# Nanobody substitutions against a Thermococcus DUF2299 protein

The target is a DUF2299 domain-containing protein from Thermococcus.

Target sequence: MAGTHETIEVIKGIIHILEQAKMPSGIHIENSRDVTVEGNILINCGIEVKNSEKVEVFANRVDDKTRGEVIELLYDLIALLKYQPRDRSKIKEVLSKIKQIAEPVYYALISVSTLKDIMGL

Starting nanobody, numbered sequentially along the chain: EVQLVESGGGLVQPGGSLRLSCAASGRISSIYAMGWYRQAPGKGRELVAGITSRRGITGYADSVKGRFTISRDNAKNTLYLQMNSLRPEDTAVYYCAFIEGYRVEFDAEDVDYWGQGTLVTVSS

Folding the sequences together gives this model.
């Protein structure tokens, strides 16, 4: 299949970004005082506080479970492309699950022609 | 930790069949994938068959497709390799392999736990 190696390399790049253990800052507080961070939902990013006093952080939710699940689905996708590339229904199922829980990752994946063709897009 | 014990190897004639088993014990909840590798004399370990833990995605080396079937019994924590239509070139030590976490291409370098191996000899 033309582009399968390139497709796998794109998927590995996304995995590498997600596996970095360090979350990028979604909210960054530095050199500040009397700051309240409340009620935010952070997906694949965190709250970073530097050189600050009296910072209150509550009722925020970080969805790190989703990151782990997406990484597993990306590895499943690599396994399918390497060993079961004709099973388009399983590939579609994995891609649909990624879309459901990490839509930006899904759109990065289907920008690759091999996966776009499988999805009929 | 995970401990793996292979069994089922032996001497068989060409065209025959064997079923390898790999009993796993220990903390297996973190295992992403499992597989069988083999090593013929003077060669490196090569993938024979792999299966992912959650979705059961299987992969086979081209040399064994259609002849070998990987499967698992989660109730017994046991991985199987059904080997049919055996050929002399299938002669090797077969190793059970478990891969922890989410980092998998079924390369031997990805393997976290190896069994001790079971010898399969295919000879007249």
């Amino acid at each position: 299949m033309a582009g399968t190696h390139e497709t796998i390399e794109v998927i590995k790049g996304i995995i590498h970004i997600l596996e970095q253990a360090k979350m990028p800052s979604g909210i960054h507080i530095e050199n500040s005082r009397d700051v309240t961070v409340e009620g935010n939902i952070l997906i694949n990013c965190g709250i970073e506080v530097k050189n600050s006093e009296k910072v209150e952080v509550f009722a925020n939710r970080v969805d790190d479970k989703t990151r782990g699940e997406v990484i597993e689905l990306l590895y499943d996708l690599i396994a399918l492309l390497k060993y079961q590339p004709r099973d388009r229904s399983k590939i579609k199922e994995v891609l649909s699950k990624i879309k459901q829980i990490a839509e930006p990752v899904y759109y990065a994946l289907i920008s690759v022609s091999t996966l776009k063709d499988i999805m009929g897009l | 930790e995970v401990q793996l014990v292979e069994s089922g190897g032996g001497l068989v004639q060409p065209g025959g069949s064997l079923r390898l088993s790999c009993a796993a014990s220990g903390r297996i909840s973190s295992i992403y994938a499992m597989g069988w590798y083999r090593q013929a004399p003077g060669k490196g370990r090569e993938l024979v068959a792999g299966i992912t833990s959650r979705r059961g995605i299987t992969g086979y080396a081209d040399s064994v497709k259609g002849r070998f079937t990987i499967s698992r019994d989660n109730a017994k924590n046991t991985l199987y390799l059904q080997m049919n239509s055996l050929r002399p070139e299938d002669t090797a030590v077969y190793y059970c392999a478990f891969i922890e976490g989410y980092r998998v291409e079924f390369d031997a370098e990805d393997v976290d736990y190896w069994g001790q191996g079971t010898l399969v000899t295919v000879s007249s």

All structures and changes in binding here come from computation, not experiment.

## CDR2 and CDR3 along the target's helices

Trial 1 combines R55Y in CDR2 with R103E and F106N in CDR3, and in terms of predicted binding it is a step backward from the starting sequence. Originally, binder Arg55 lies against target Leu73 and forms a salt bridge with Asp76, despite the target's positive Lys97 nearby. Binder Arg103 and Phe106 rest on target Tyr75 and Tyr83, respectively. The variant has no reliable bound structure, but losing a charge pair and an aromatic contact could account for the result.

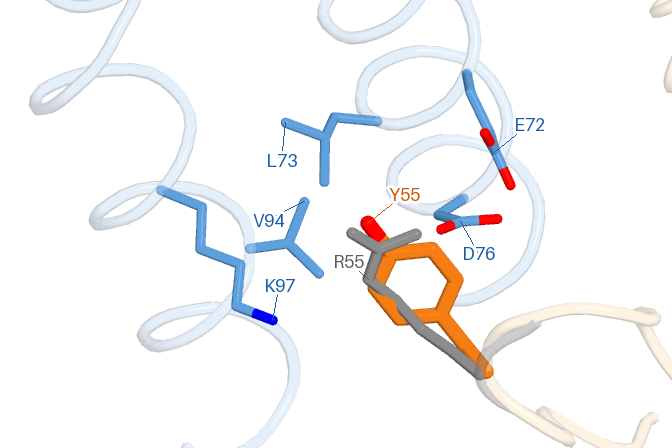
R55Y overlaid on the earlier pose, with the old side chain gray, the new one orange, and target residues including Leu73, Asp76 and Lys97 blue. The close-ups each come from a single predicted structure, whose polar contacts are dashed; some don't hold up in repeat predictions, and the text doesn't count them.

In trial 2, I57V, E105D and F106L together make predicted binding weaker. In the parent sequence, meaning the best design so far, Ile57 sits against target Asp76, Ala79 and Leu80. Binder Glu105 pairs with target Lys12 and has a backbone hydrogen bond with target Lys82. All three substitutions shrink a side chain, so lost reach is plausible, although the new contacts cannot be assigned.

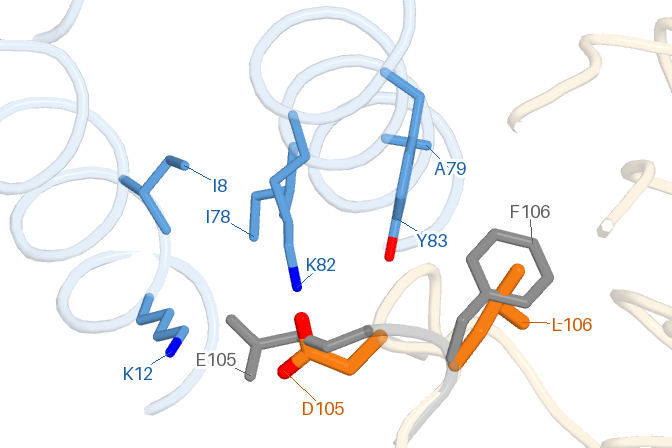
E105D and F106L overlaid on the earlier pose, near target Lys12, Lys82 and Tyr83.

With R55L, T58N and Y102E in trial 3, the binder is expected to grip the target less well. Binder Thr58 originally hydrogen bonds to Gln84 in a target loop, while Tyr102 lies across target Ile71, Glu72 and Tyr75. A glutamate there might repel Glu72, and leucine cannot keep Arg55's salt bridge. The variant's placement is uncertain, and no single substitution can be blamed.

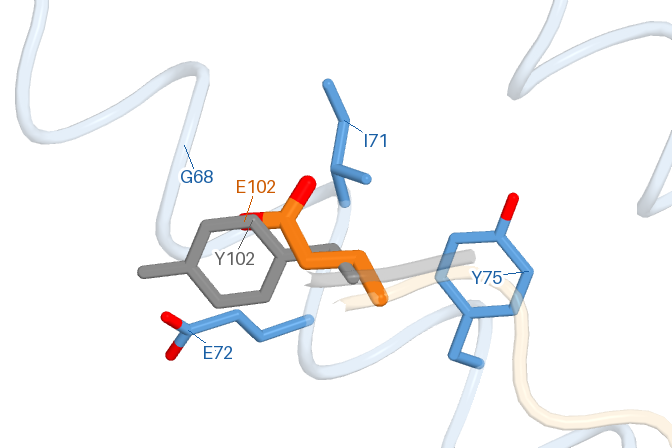
Y102E with target Gly68, Ile71, Glu72 and Tyr75.

Trial 4 makes one CDR2 substitution, G56S, which is computed to harm binding. Binder Gly56 only grazes target Lys90, and the serine variant has no dependable pose, so the contacts do not explain this. The loop may need a backbone shape that glycine adopts more easily.

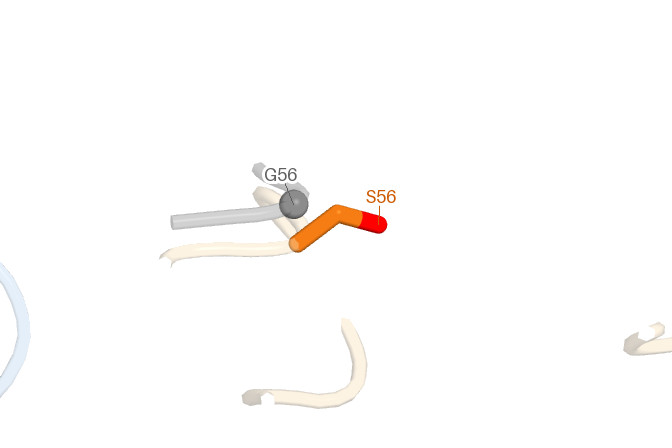
G56S, with no target residue close enough to be drawn.

Under R54N, trial 5, the modelled interaction is disfavoured. Arg54 in CDR2 leans on target Glu72 and forms a salt bridge with it. Where the asparagine ends up is unclear, but it is shorter and neutral, which suggests that the charge pair matters.

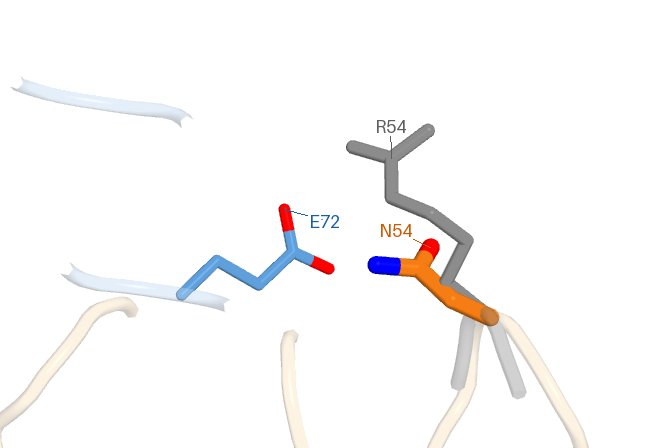
R54N overlaid on the earlier pose, beside target Glu72.

Trial 6 brings R54Q, Y102W and E105M, and is predicted to bind worse than the parent sequence. Neutral residues at binder positions 54 and 105 cannot form the salt bridges to target Glu72 and Lys12. With both gone and no trustworthy geometry, this says little about tryptophan at 102 by itself.

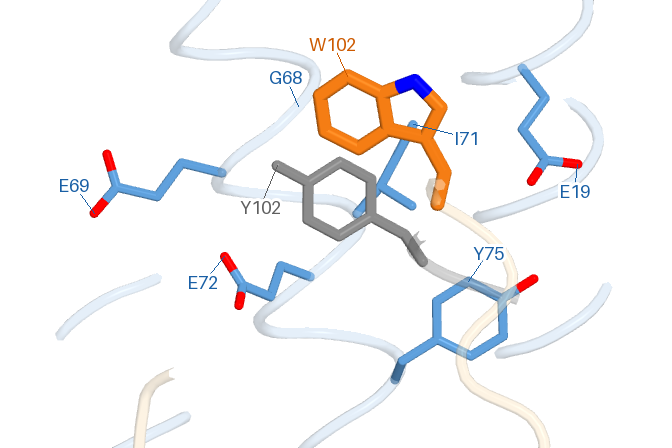
Y102W among target residues including Ile71, Glu72 and Tyr75.

In trial 7, I57L, V104A and F106Y amount to a step backward in computed binding. Val104 in CDR3 only brushes target Tyr75, whereas binder Ile57 and Phe106 have established packing. Leucine's different branching or tyrosine's added hydroxyl could disturb that fit, but the complex is too uncertain to tell.

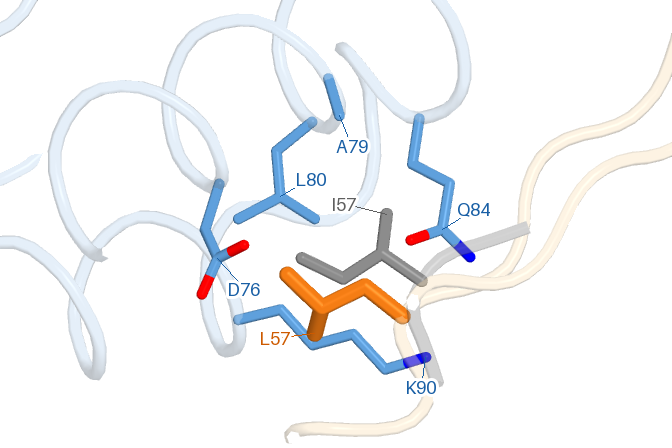
I57L with target Asp76, Ala79, Leu80, Gln84 and Lys90.

Trial 8 takes I57V alone, and it makes predicted binding weaker. Valine keeps isoleucine's branching but has one carbon fewer. No clear pose emerges, so it is only an inference that the binder needs the full isoleucine to cover target Asp76, Ala79 and Leu80.

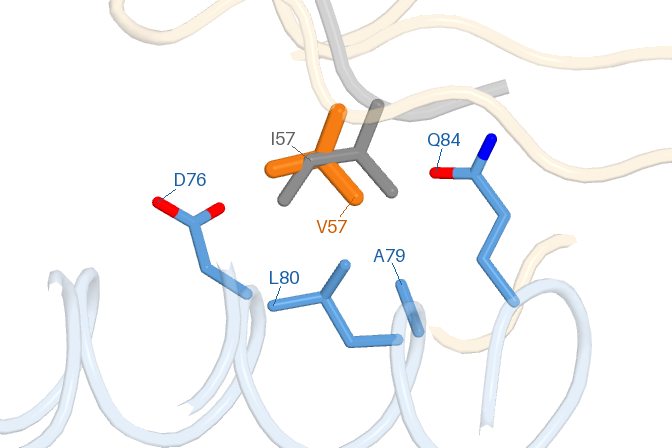
I57V with target Asp76, Ala79, Leu80 and Gln84.

With T52R, G59W and F106I in trial 9, the modelled grip is poorer. In CDR2, Thr52 and Gly59 make only glancing contact with target Asp76 and Tyr83, respectively. Much larger residues might crowd these spots, and F106I removes the ring that meets target Tyr83. The variant cannot be placed well enough to separate these possibilities.

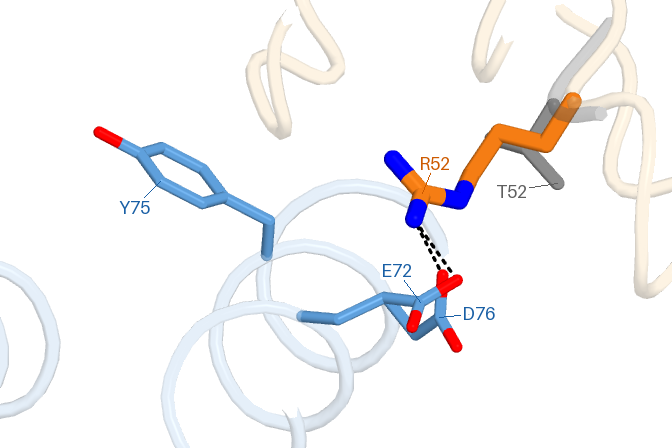
T52R with target Glu72, Tyr75 and Asp76.

## CDR3 and CDR1 around target Tyr75

Trial 10 introduces V104S, which is predicted to benefit binding. Serine, like valine before it, only brushes target Tyr75, but neighbouring binder Glu105 gains packing against target Ile78. A smaller residue may let CDR3 settle more comfortably against the helix. V104S is carried forward into the parent sequence.

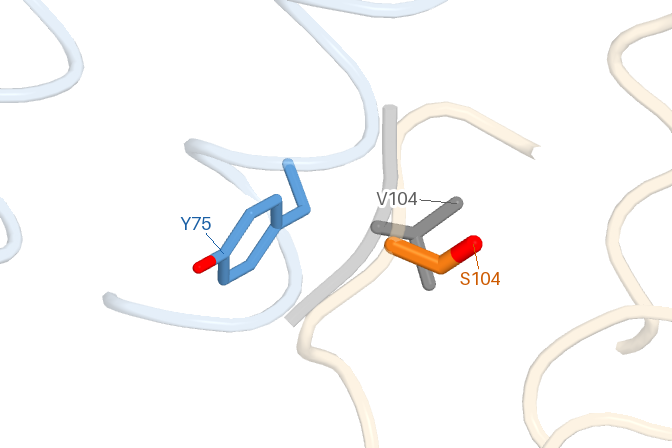
V104S beside target Tyr75.

Trial 11 combines I28T and Y32K in CDR1 with S104G, and the computed interaction is favoured. Binder position 28 has no consistent target contact before or after. Binder Tyr32 packs against target Glu72 and hydrogen bonds to Asp76, and Lys32 trades these contacts for a salt bridge with Glu72. Binder Gly104 lightly meets target Tyr75, Ile78, Ala79 and Tyr83.

Contacts also shift elsewhere. Binder Arg54 gains a salt bridge with target Glu69, Glu105 packs against target Lys82, and Phe106 gains a backbone hydrogen bond with target Tyr83. Binder Tyr102 loses its packing on target Gly68, Ile71 and Glu72. Extra positive charge should suit this acidic stretch, and glycine may ease the fit of CDR3, but this trial cannot divide the credit. All three substitutions are kept.

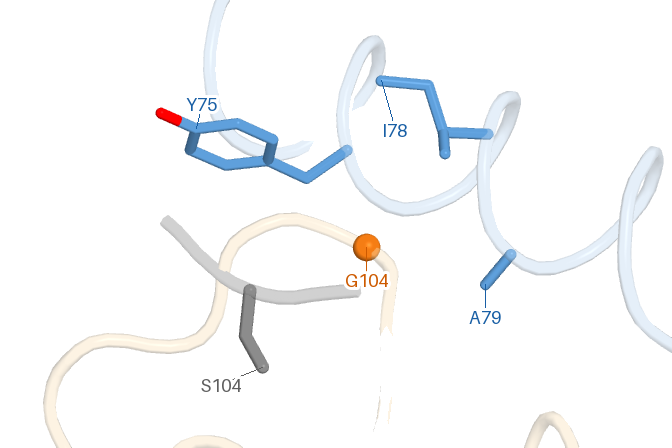
S104G with target Tyr75, Ile78 and Ala79.

Relative to that parent sequence, Y102F in trial 12 is expected to bind better. Without its hydroxyl, the binder's ring changes partners from target Tyr75 to Ala79, whose methyl group is a natural match for a nonpolar ring. In the resulting model, binder Gly104 also shares a backbone-to-backbone hydrogen bond with target Ala79, and Glu105 forms salt bridges with target Lys12 and Lys82. Y102F joins the parent sequence.

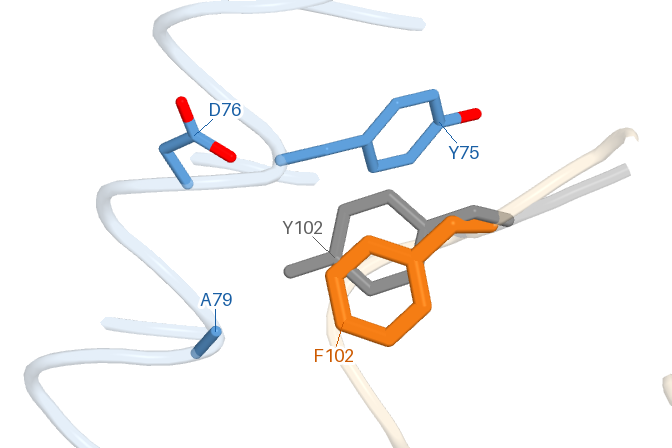
Y102F with target Tyr75, Asp76 and Ala79.

## CDR2 beside target Tyr83 and Gln84

In terms of predicted binding, G59P in trial 13 is a large step backward. Proline packs against target Tyr83, which glycine hardly reaches. The binder's framework Leu47 also gains contact with that ring, and binder Asp107 pairs with target Lys82.

However, binder Ile57 loses its packing on target Ala79, and Thr58 loses its hydrogen bond to target Gln84. Proline's rigid backbone may pull these neighbours out of position, at a cost the added contacts do not repay.

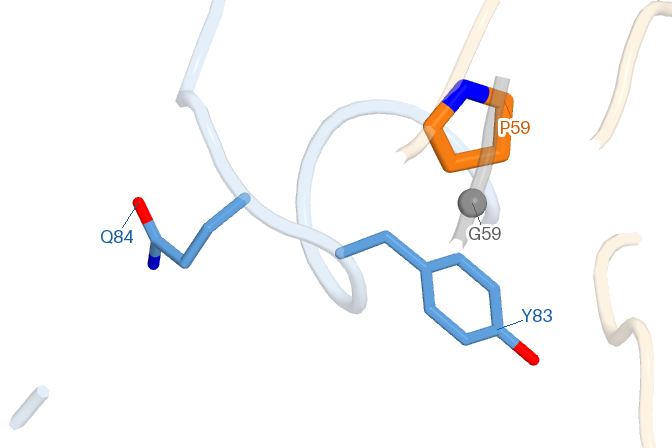
G59P with target Tyr83 and Gln84.

## The loops around target Ala79

In trial 14, G104R makes computed binding much weaker. Where glycine has its backbone bond to target Ala79, arginine packs against target Glu72 and Tyr75 and forms salt bridges with Glu72 and Asp76. Meanwhile, binder Phe102 leaves target Ala79 for Gly68, Ile71 and Tyr75, and binder Glu105 loses both its packing and its salt bridge with target Lys82. The long side chain seems to gain its charge pairs by unseating the rest of CDR3.

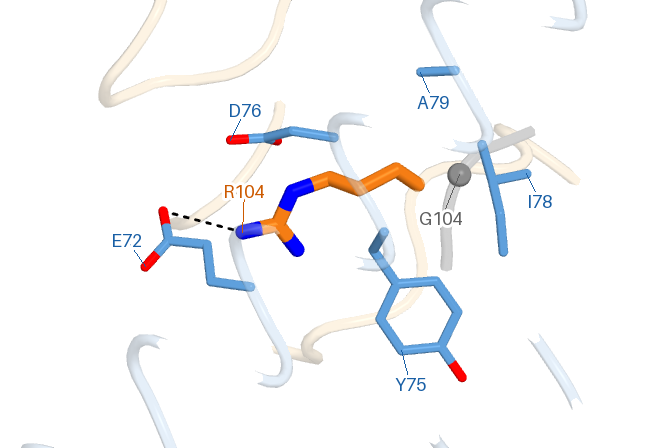
G104R with target Glu72, Tyr75, Asp76, Ile78 and Ala79.

With F102L in trial 15, the binder is predicted to grip far worse. Leucine gives up target Ala79 and lies against Ile71, Glu72 and Tyr75, with a backbone hydrogen bond to Tyr75. Binder Leu47 and Glu105 gain packing on target Tyr83 and Ile78, respectively, but Phe106 loses its backbone bond with target Tyr83. Hydrophobicity alone appears insufficient here, and phenylalanine's flat ring may be what holds the loop in place.

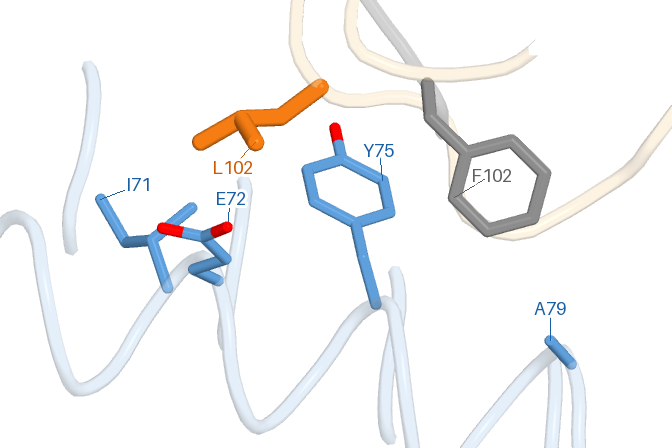
F102L with target Ile71, Glu72, Tyr75 and Ala79.

Trial 16, G104V, restores the starting residue and is modelled as very harmful to binding. The variant has no reliable pose, but a branched side chain could obstruct the close backbone approach that glycine makes to target Ala79. This fits the earlier results with serine and arginine, and it isolates glycine's advantage over valine in this sequence.

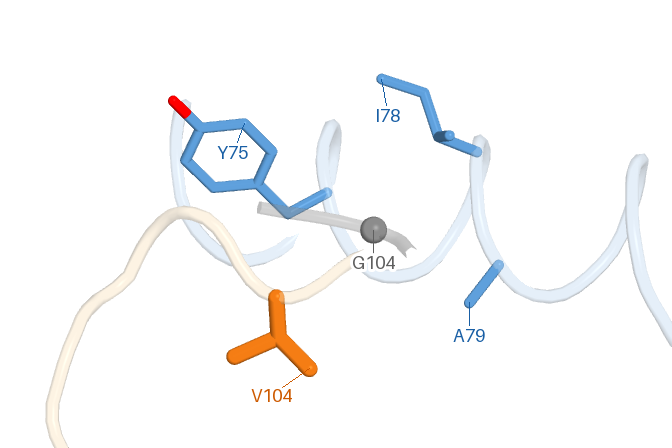
G104V overlaid on the earlier pose, near target Tyr75, Ile78 and Ala79.

Under I57W, R103I and E105Q in trial 17, the predicted interaction is strongly disfavoured. Binder Trp57 hydrogen bonds to target Asp76 and spreads over Asp76, Leu80, Lys90, Glu93 and Val94, but lacks isoleucine's packing on Ala79. Binder Ile103 keeps arginine's contact with target Tyr75, while Gln105 loses both salt bridges and only skims target Lys82 and Tyr83.

Elsewhere, binder Leu47 gains packing on target Tyr83 and Arg55 pairs with target Glu72, but Thr58 loses its bond to target Gln84. The lost polar contacts may outweigh the gains, although the three substitutions cannot be judged separately.

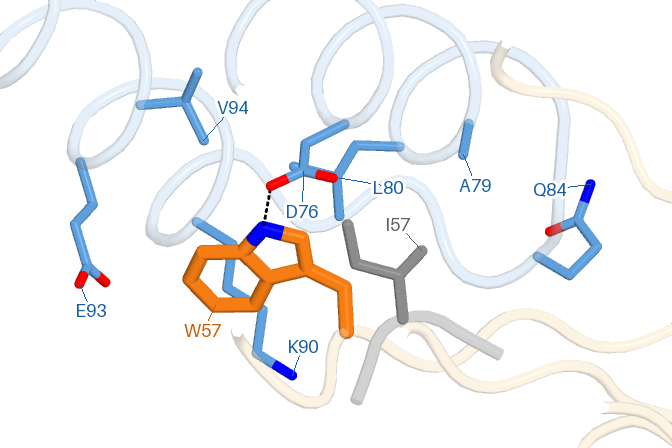
I57W among target residues including Asp76, Leu80, Lys90, Glu93 and Val94.

## The interface as a whole

The best design comes from trial 12 and differs from the start by I28T, Y32K, Y102F and V104G. It is predicted to bind far better than the starting nanobody, with moderate confidence in the modelled interface.

Final sequence: EVQLVESGGGLVQPGGSLRLSCAASGRTSSIKAMGWYRQAPGKGRELVAGITSRRGITGYADSVKGRFTISRDNAKNTLYLQMNSLRPEDTAVYYCAFIEGFRGEFDAEDVDYWGQGTLVTVSS

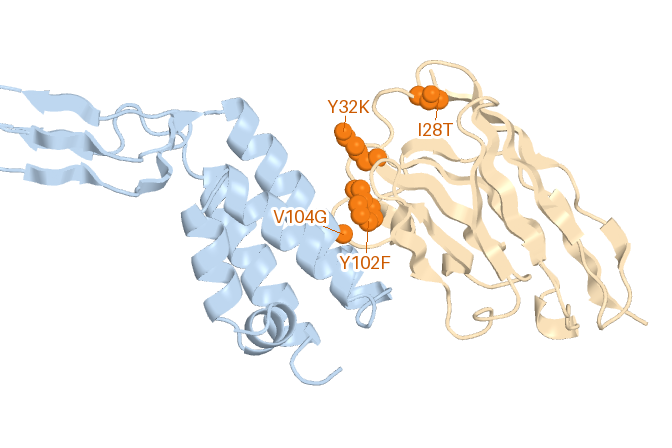
The final complex, with the target pale blue, the binder pale orange, and side chains that differ from the start as orange spheres.

The predictions favour a binder that matches the target's charges: Arg54 and Arg55 opposite target Glu72 and Asp76, and Glu105 opposite target Lys12 and Lys82. Binder Lys32 fits this pattern, although it is never tested alone. For packing, they favour isoleucine at 57 and phenylalanine at 102, both on target Ala79, with glycine at 104 letting the backbones meet. Binder Thr58, Arg103 and Phe106 complete the interface at target Gln84, Tyr75 and Tyr83, respectively, but are changed only in combinations.

The predictions argue against shortening Ile57, swapping Arg54 for asparagine, putting leucine at 102 or adding bulk at 104, and they prefer glycine to serine at 56 and to proline at 59. Above all, they favour keeping CDR2 and CDR3 seated along the target helix over adding contacts that displace them.